Side-chain changes in a nanobody directed at CutA

The site on the cation tolerance protein CutA from Opitutaceae posed a mixed chemical problem. Acidic side chains lay among aromatic rings and exposed loop backbone, so a binder had to cover nonpolar surface while supplying partners for the charged and polar groups it shielded from water.

Target sequence: MRLGWTTLSERADAEKLARAAVAQGLAACVKIEGPICSVYRWQGKVEEALEYRLCFKLLPEHSAALEALVHRLHPYDIPEWVCVDAAQISEKYLSWAQQPC

Starting nanobody (VHH): QVQLVESGGGLVQAGDSLRLSCAASGRTFSKYSYGWFRQALGKEREFVAVITSRNGRTYYTDSVKGRFTISRDNAKNTVYLQMNSLKPEDTAVYYCARVKIVRPTATNPKLKIDYWGQGTQVTVSS

Co-folded model of the target and the binder:
């Protein structure tokens, strides 16, 4: 099981991307969190913005296709995409995530 | 190598309309985002409008919302800025740019500039 994260500024865009990922079977589920406060440096200044964060739960075999979907639908030209492998996953949850729709 | 050539600037009266054009040379116009910036005499260059490569979404600075419209024609490799209800405060050199949208917000998108155009003067008399 992998977890993938991206952020974006509009809830409607987050919902569209989340729905596409689940509908295409590329993520088992997607959590939409927000608004969150993103803090970053821009042109020598610390700035902040409100965003929505998506956490994708995916099987590793879907990772390339999901990343391609994110890059295609994301409103940013340089979107965040960060993935980690789960150290542990419960057997019952993994069995559910592996089921075809 | 990309070149951006603006046209359509000029002298107009307050309340008038102008349409700026930006012709982009080179390949893959449809894959990139484009924006308009302006620089009034003695001021820093400021963001005016941006149109994304994805879905053609647009973002505007607050002072131009409802008056200016950015658009693109991928068949002609051209970006437009329709400027309506012009005010003396809109007087500036207007620059086209190819940009990357790093972090959009409704009124202050963070843009990385790939290429600048040469600029076209817009002067609005009262």
């Amino acid at each position: 099981m992998r977890l993938g994260w991206t952020t974006l500024s509009e809830r409607a865009d987050a919902e569209k991307l989340a729905r596409a990922a689940v509908a295409q079977g590329l993520a088992a589920c997607v959590k939409i969190e927000g608004p969150i406060c993103s803090v970053y440096r821009w042109q020598g200044k610390v700035e902040e913005a409100l965003e929505y964060r998506l956490c994708f739960k995916l099987l590793p075999e879907h990772s390339a296709a999901l990343e391609a979907l994110v890059h295609r639908l994301h409103p940013y030209d340089i979107p965040e995409w960060v993935c980690v492998d789960a150290a542990q996953i419960s057997e019952k949850y993994l069995s559910w995530a592996q089921q075809p729709c | 190598q990309v070149q951006l050539v603006e046209s359509g600037g000029g002298l107009v009266q307050a309340g008038d309309s102008l349409r700026l054009s930006c012709a982009a040379s080179g390949r893959t116009f449809s894959k990139y985002s484009y924006g308009w910036f302006r620089q009034a005499l003695g001021k820093e260059r400021e963001f005016v409008a941006v149109i994304t490569s994805r879905n053609g979404r647009t973002y505007y600075t607050d002072s131009v919302k409802g008056r200016f419209t950015i658009s693109r024609d991928n068949a002609k490799n051209t970006v437009y800025l329709q400027m309506n209800s012009l005010k003396p405060e809109d007087t500036a050199v207007y620059y086209c740019a190819r940009v990357k949208i790093v972090r959009p917000t409704a009124t202050n998108p963070k843009l990385k500039i790939d290429y600048w155009g040469q600029g076209t003067q817009v002067t609005v008399s009262s």

Residues were numbered sequentially along each chain, without an antibody scheme. All structures and effects came from computational modelling and scoring of the interface, and none from experiment.

In the starting model, the binder's CDR2 formed salt bridges from Arg54 to target Asp77 and from Arg57 to target Asp13, while Ser33 of CDR1 hydrogen bonded to Asp77. CDR3 ran along target residues 76 to 78 and reached Tyr40, Trp42, Glu47 and Glu51. Each mutant was made from, and compared with, the best design so far, initially this starting nanobody.

In S53P/R103L, the binder gave up Ser53, which grazed target Asp77, and Arg103, which lay against target Tyr40 and formed a salt bridge with Glu51. The modelled interaction stayed about as strong, and neither change was kept. The mutant could not be placed reliably, leaving it unclear why removing the charge carried no evident net cost.

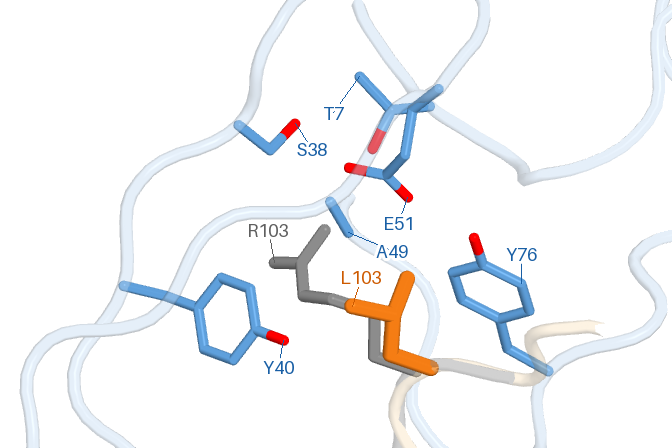
R103L, with the old side chain in gray, the new one in orange, and target residues including Tyr40, Glu51 and Tyr76 in blue. Only one of the repeated predictions is pictured each time, with dashes for its possible hydrogen bonds; some don't hold up in repeat predictions, and the text doesn't count them.

N55Q lengthened a CDR2 asparagine that had no persistent contact with the target. Predicted binding was essentially unchanged, and the change was set aside. Gln55 likewise found no lasting partner, which probably explained the indifference.

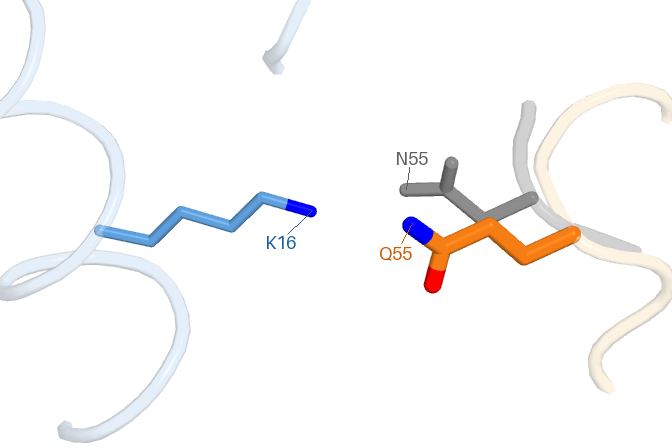
N55Q, shown with target Lys16.

I101G removed the side chain of a CDR3 residue whose main chain hydrogen bonded to target Asp77, including a backbone-to-backbone bond. The modelled interaction got weaker, and no dependable pose emerged. Glycine retains the same backbone groups but is far more flexible, so the isoleucine may have helped hold them in position.

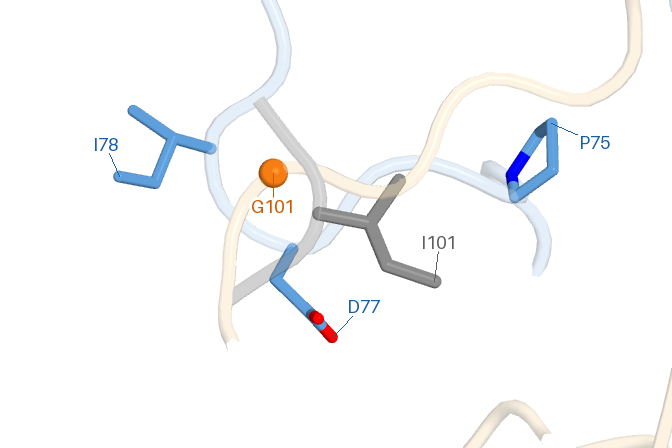
I101G laid onto the earlier design's pose, with target Pro75, Asp77 and Ile78.

Lys110 of CDR3, exchanged in K110R, rested on target Tyr40 and Trp42 and formed a salt bridge with Glu47. The mutant was equivalent by the score and was not retained. Arg110 preserved the Trp42 contact and the salt bridge, though not the packing against Tyr40, suggesting that either cation could serve here.

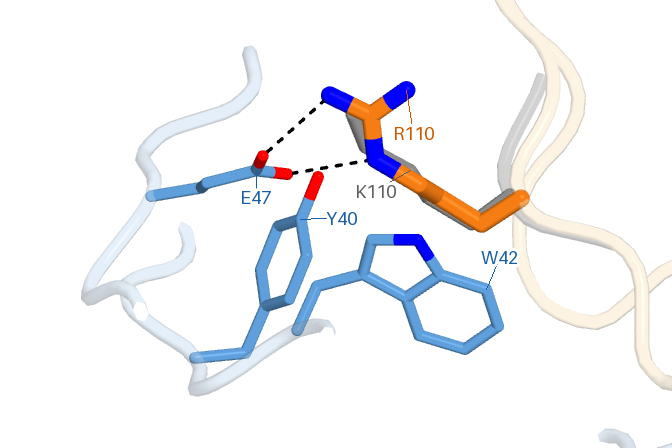
K110R beside target Tyr40, Trp42 and Glu47.

K112H replaced a CDR3 lysine that only brushed target Trp42. There was neither a predicted gain nor a loss, and lysine stayed. His112 made the same marginal contact, as might be expected at the edge of an interface.

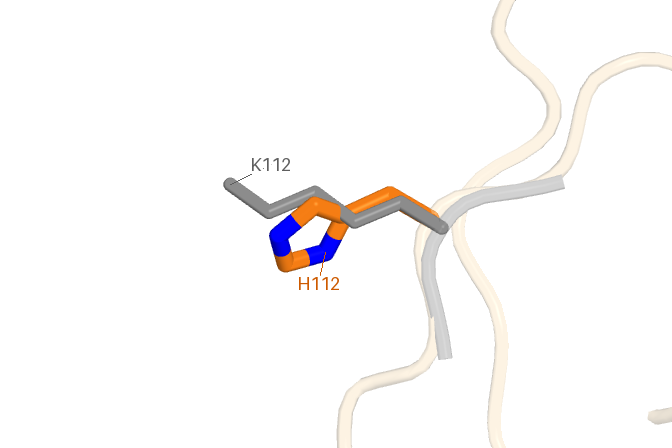
K112H, with no target residue near enough to be drawn.

V99P put proline at a CDR3 position where valine made only glancing contact with target Asp77. The change was computed to be unfavorable, and the binding geometry was uncertain. Because proline restricts the backbone and lacks an amide hydrogen, it may have distorted the adjoining stretch of CDR3 that met Asp77.

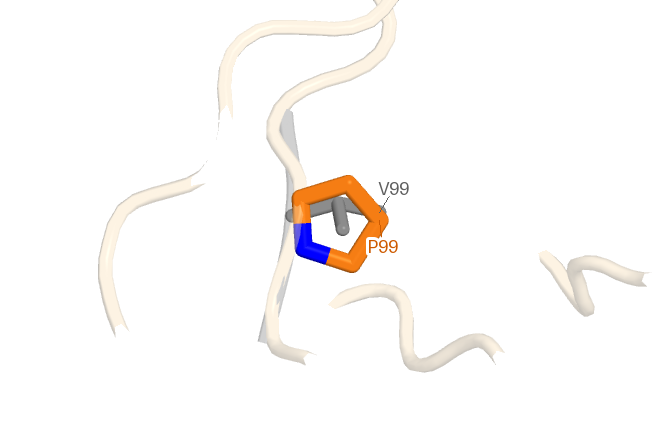
V99P laid onto the earlier design's pose, with no target residue within drawing range.

I101K placed a positive charge on the binder residue whose backbone bonded to target Asp77. This was predicted to weaken binding. No trustworthy pose was obtained, but a nearby acid was evidently not enough to make lysine useful. As with glycine, loss of the branched, nonpolar side chain may have unsettled the loop.

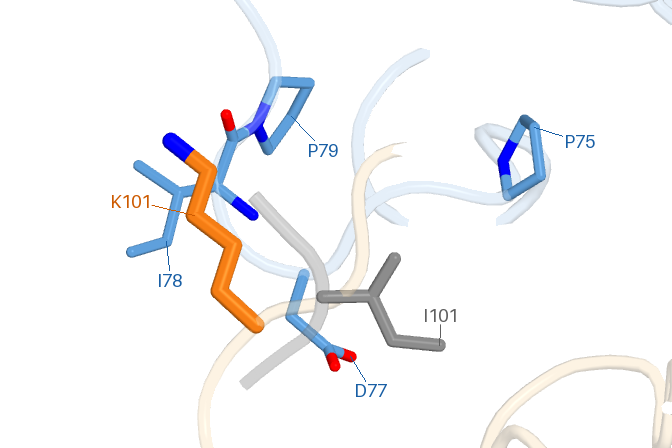
I101K laid onto the earlier design's pose, with target Pro75, Asp77, Ile78 and Pro79.

K110D reversed the charge of the binder lysine that lay across target Tyr40 and Trp42 and paired with Glu47. The result was a predicted loss. New contacts could not be assigned, but aspartate would plausibly repel Glu47 and cover less aromatic surface than lysine or arginine. The starting nanobody remained the best design so far.

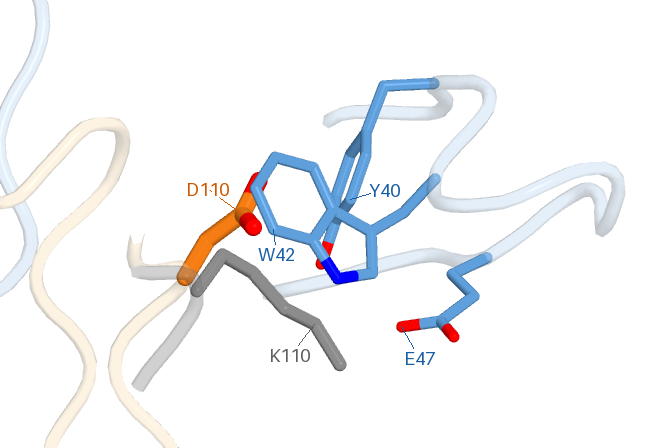
K110D laid onto the earlier design's pose, with target Tyr40, Trp42 and Glu47.

R57K/K110R altered binder Arg57, the partner of target Asp13, and binder Lys110, the partner of target Tyr40, Trp42 and Glu47. Computed binding held level, and the pair was not adopted. Although the pose was uncertain, both positions stayed positive, which may have preserved their attraction to the acids.

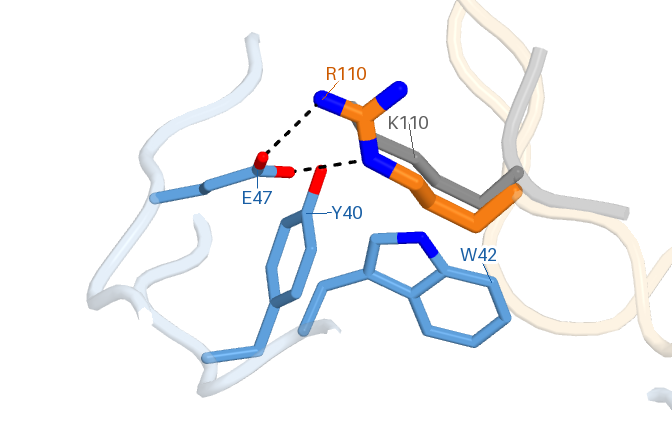
K110R in the double mutant, with target Tyr40, Trp42 and Glu47.

R57Y substituted an aromatic residue for the CDR2 arginine paired with target Asp13. It made no appreciable difference to predicted binding, and arginine was retained. Tyr57 lay against Asp13 and hydrogen bonded to it, apparently compensating for the missing salt bridge.

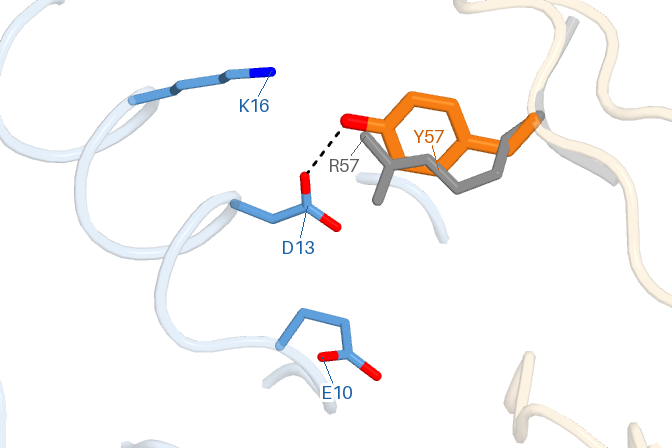
R57Y with target Glu10, Asp13 and Lys16.

T52N/K100L changed binder Thr52, which had no consistent target contact, and binder Lys100, which leaned on target Asp77 and Ile78. By the score, the mutant matched the best design so far, and it was not carried forward. Asn52 hydrogen bonded to the backbone of target Pro75, Leu100 kept the lysine's packing, and binder Arg54 gained packing against Asp77. Those contacts at position 100 thus seemed not to require a charge, although opposing effects of the two changes could have cancelled.

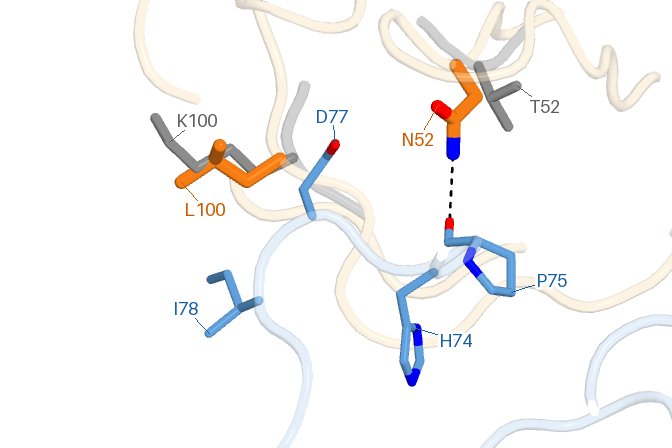
T52N/K100L with target His74, Pro75, Asp77 and Ile78.

V102N introduced a polar amide where a CDR3 valine sat against target Trp42. The change was computed to be roughly neutral and was left out. With no reliable model of the complex, the contacts offered no explanation for this tolerance.

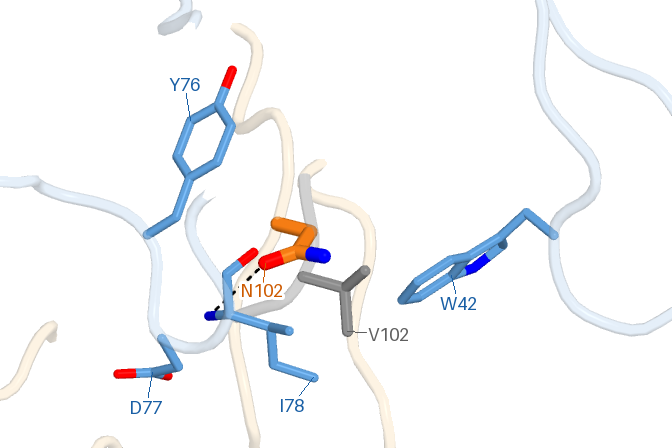
V102N with target Trp42, Tyr76, Asp77 and Ile78.

T52N/K110H replaced the binder's unengaged Thr52 along with Lys110, which touched target Tyr40, Trp42 and Glu47. The modelled interaction got stronger, and this mutant became the best design so far. Asn52 again bonded to the target's Pro75 backbone, while His110 packed against Tyr40 and Trp42 and hydrogen bonded to both and to Glu47. Elsewhere, binder Arg54 gained packing against Pro75, and binder Ser33 lost its bond to Asp77. A flat ring with polar nitrogens plausibly suited this aromatic and acidic patch, but neither change was tested alone, so the gain belonged to the pair.

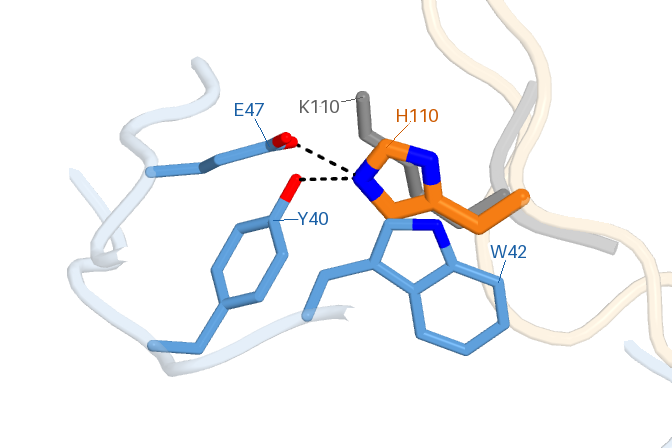
K110H with target Tyr40, Trp42 and Glu47.

In that background, R103K replaced a CDR3 arginine that lay against target Tyr40 and Tyr76 and paired with Glu51. Predicted binding was about the same, so Arg103 stayed. Lys103 reproduced these contacts, suggesting that a long aliphatic stem with a positive tip was sufficient to make them.

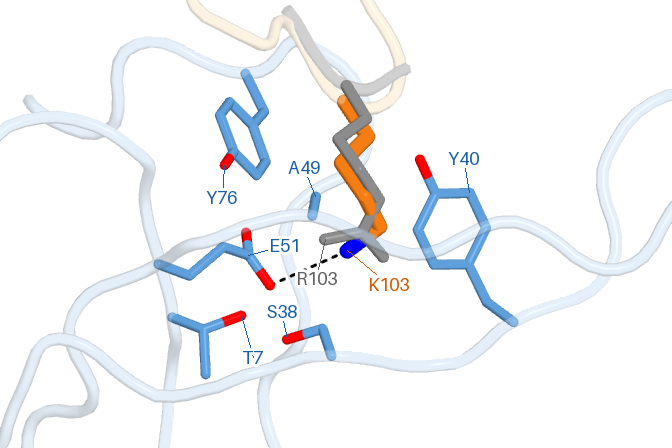
R103K with target residues including Tyr40, Glu51 and Tyr76.

P104A removed the CDR3 proline ring that rested on target Tyr76. The change was computed to be favorable and was carried forward. Ala104 gave up that packing, but its backbone hydrogen bonded to target Ser9. Replacing proline frees an amide hydrogen and relaxes the main chain, either of which could have allowed the new bond.

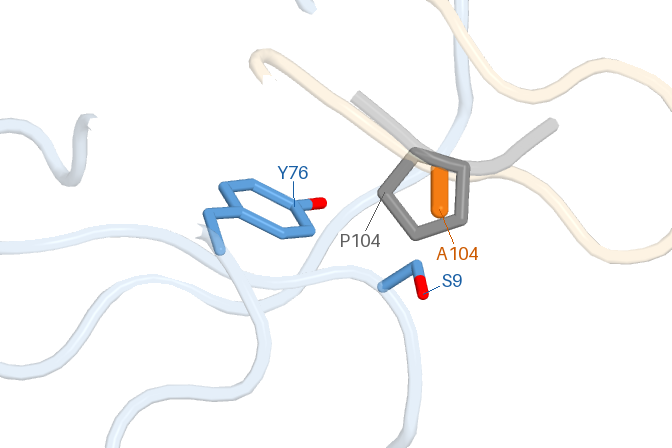
P104A with target Ser9 and Tyr76.

N55Q was then made in the design carrying T52N/P104A/K110H, where binder Asn55 lightly touched target Pro75. It brought a predicted gain and was kept. Gln55 packed against target Leu73, and binder Ser33 recovered its bond to Asp77. Binder Arg54 gained packing against target Arg72 and traded packing against Pro75 for a hydrogen bond to its backbone, while binder Lys100 lost its packing against Asp77. Since the same change had been neutral in the starting nanobody, the intervening changes may have brought Leu73 within reach of the longer side chain.

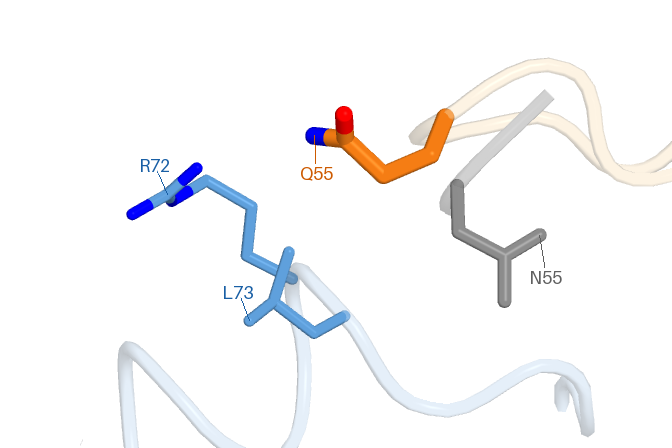
N55Q with target Arg72 and Leu73, the old binder laid onto the new pose.

A106S added a hydroxyl to a CDR3 alanine in slight contact with target Glu10. The modelled interaction was little altered, and alanine was retained. Ser106 hydrogen bonded to Glu10 through its backbone, which alanine could also supply, so the hydroxyl probably added little.

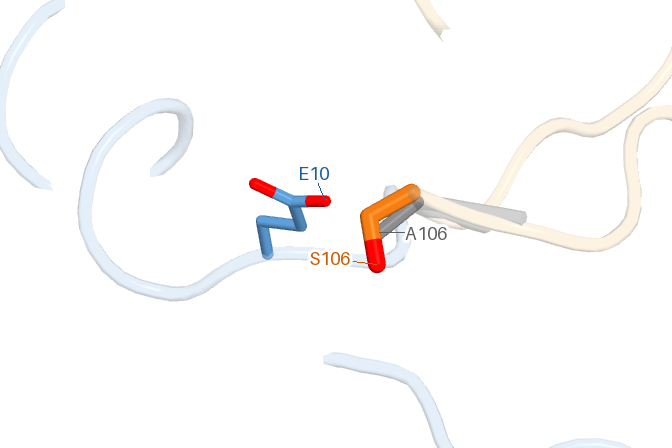
A106S beside target Glu10.

P109A replaced a CDR3 proline that made no sustained contact with the target. The mutant was superior by the score and became the best design so far. Ala109 had no steady partner either, but the backbone of binder Ala104 gained a hydrogen bond to target Tyr76. The benefit was presumably indirect, with a less constrained loop settling more closely onto the site.

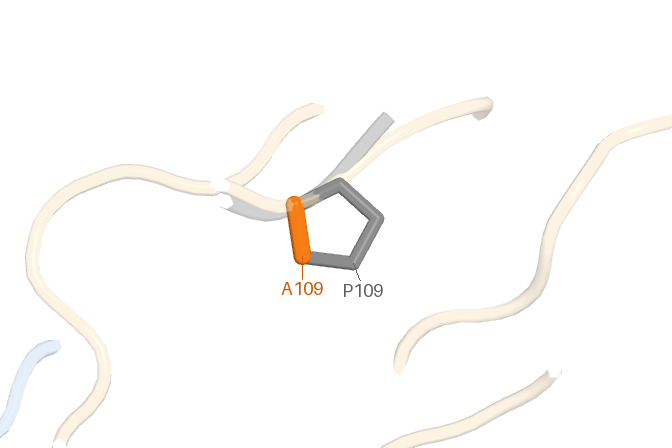
P109A, with no target residue close enough to be shown.

I101Q changed the binder isoleucine that by now packed against target Tyr76 and Asp77 and made main-chain hydrogen bonds with Asp77 and Ile78. The predicted loss was large, and the change was discarded. The mutant had no well-defined pose. Together with the glycine and lysine results, this suggested that isoleucine's branched, nonpolar shape supported the backbone pairing in a way that flexible or polar residues could not.

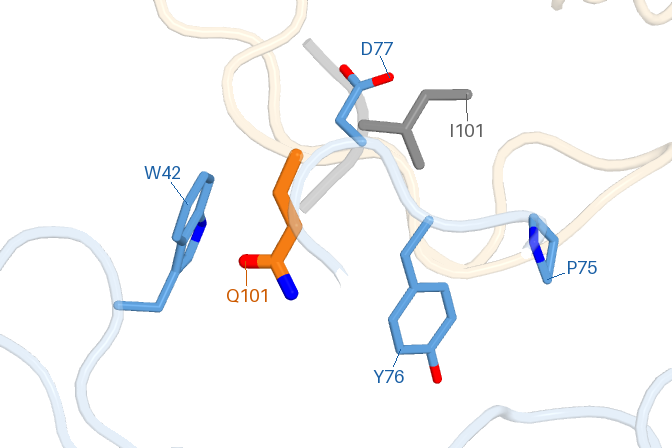
I101Q with target Trp42, Pro75, Tyr76 and Asp77.

The best design overall carried T52N/N55Q/P104A/P109A/K110H. It was far superior to the starting nanobody by the score, and its interface was predicted with confidence.

Final sequence: QVQLVESGGGLVQAGDSLRLSCAASGRTFSKYSYGWFRQALGKEREFVAVINSRQGRTYYTDSVKGRFTISRDNAKNTVYLQMNSLKPEDTAVYYCARVKIVRATATNAHLKIDYWGQGTQVTVSS

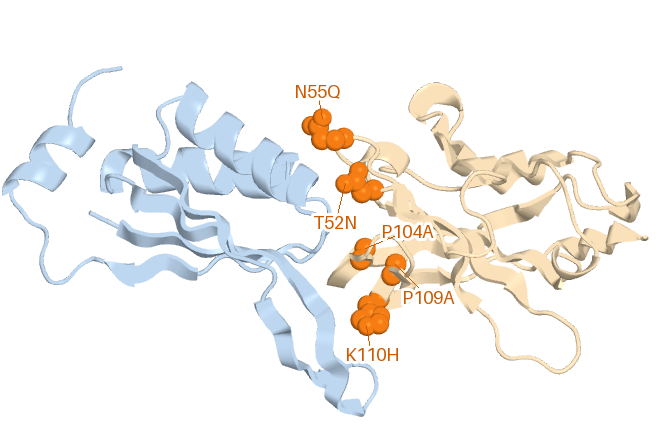
The whole final complex, with the target in pale blue, the binder in pale orange, and side chains that differ from the start as orange spheres.

Taken together, the predictions favored a binder that engaged the target's backbone from His71 to Ile78. Binder Ile101 paired with that backbone, and Arg54 bonded to it while forming a salt bridge with Asp77, although Arg54 itself was never varied. Amide side chains at binder positions 52 and 55 extended this patch to target Pro75 and Leu73, with Gln55 helping only after other changes were present. At position 110, the predictions favored histidine, introduced together with Asn52, which could both pack and hydrogen bond among target Tyr40, Trp42 and Glu47. They also favored alanine over proline at 104 and 109, where each change was accompanied by new backbone bonding from CDR3.

Other binder positions were more permissive: arginine or lysine at 103 met target Glu51, and arginine or tyrosine at 57 met Asp13. The choices to avoid, according to the predictions, were glycine, lysine or glutamine in place of Ile101, proline at 99, and an acid at 110 facing the target's Glu47.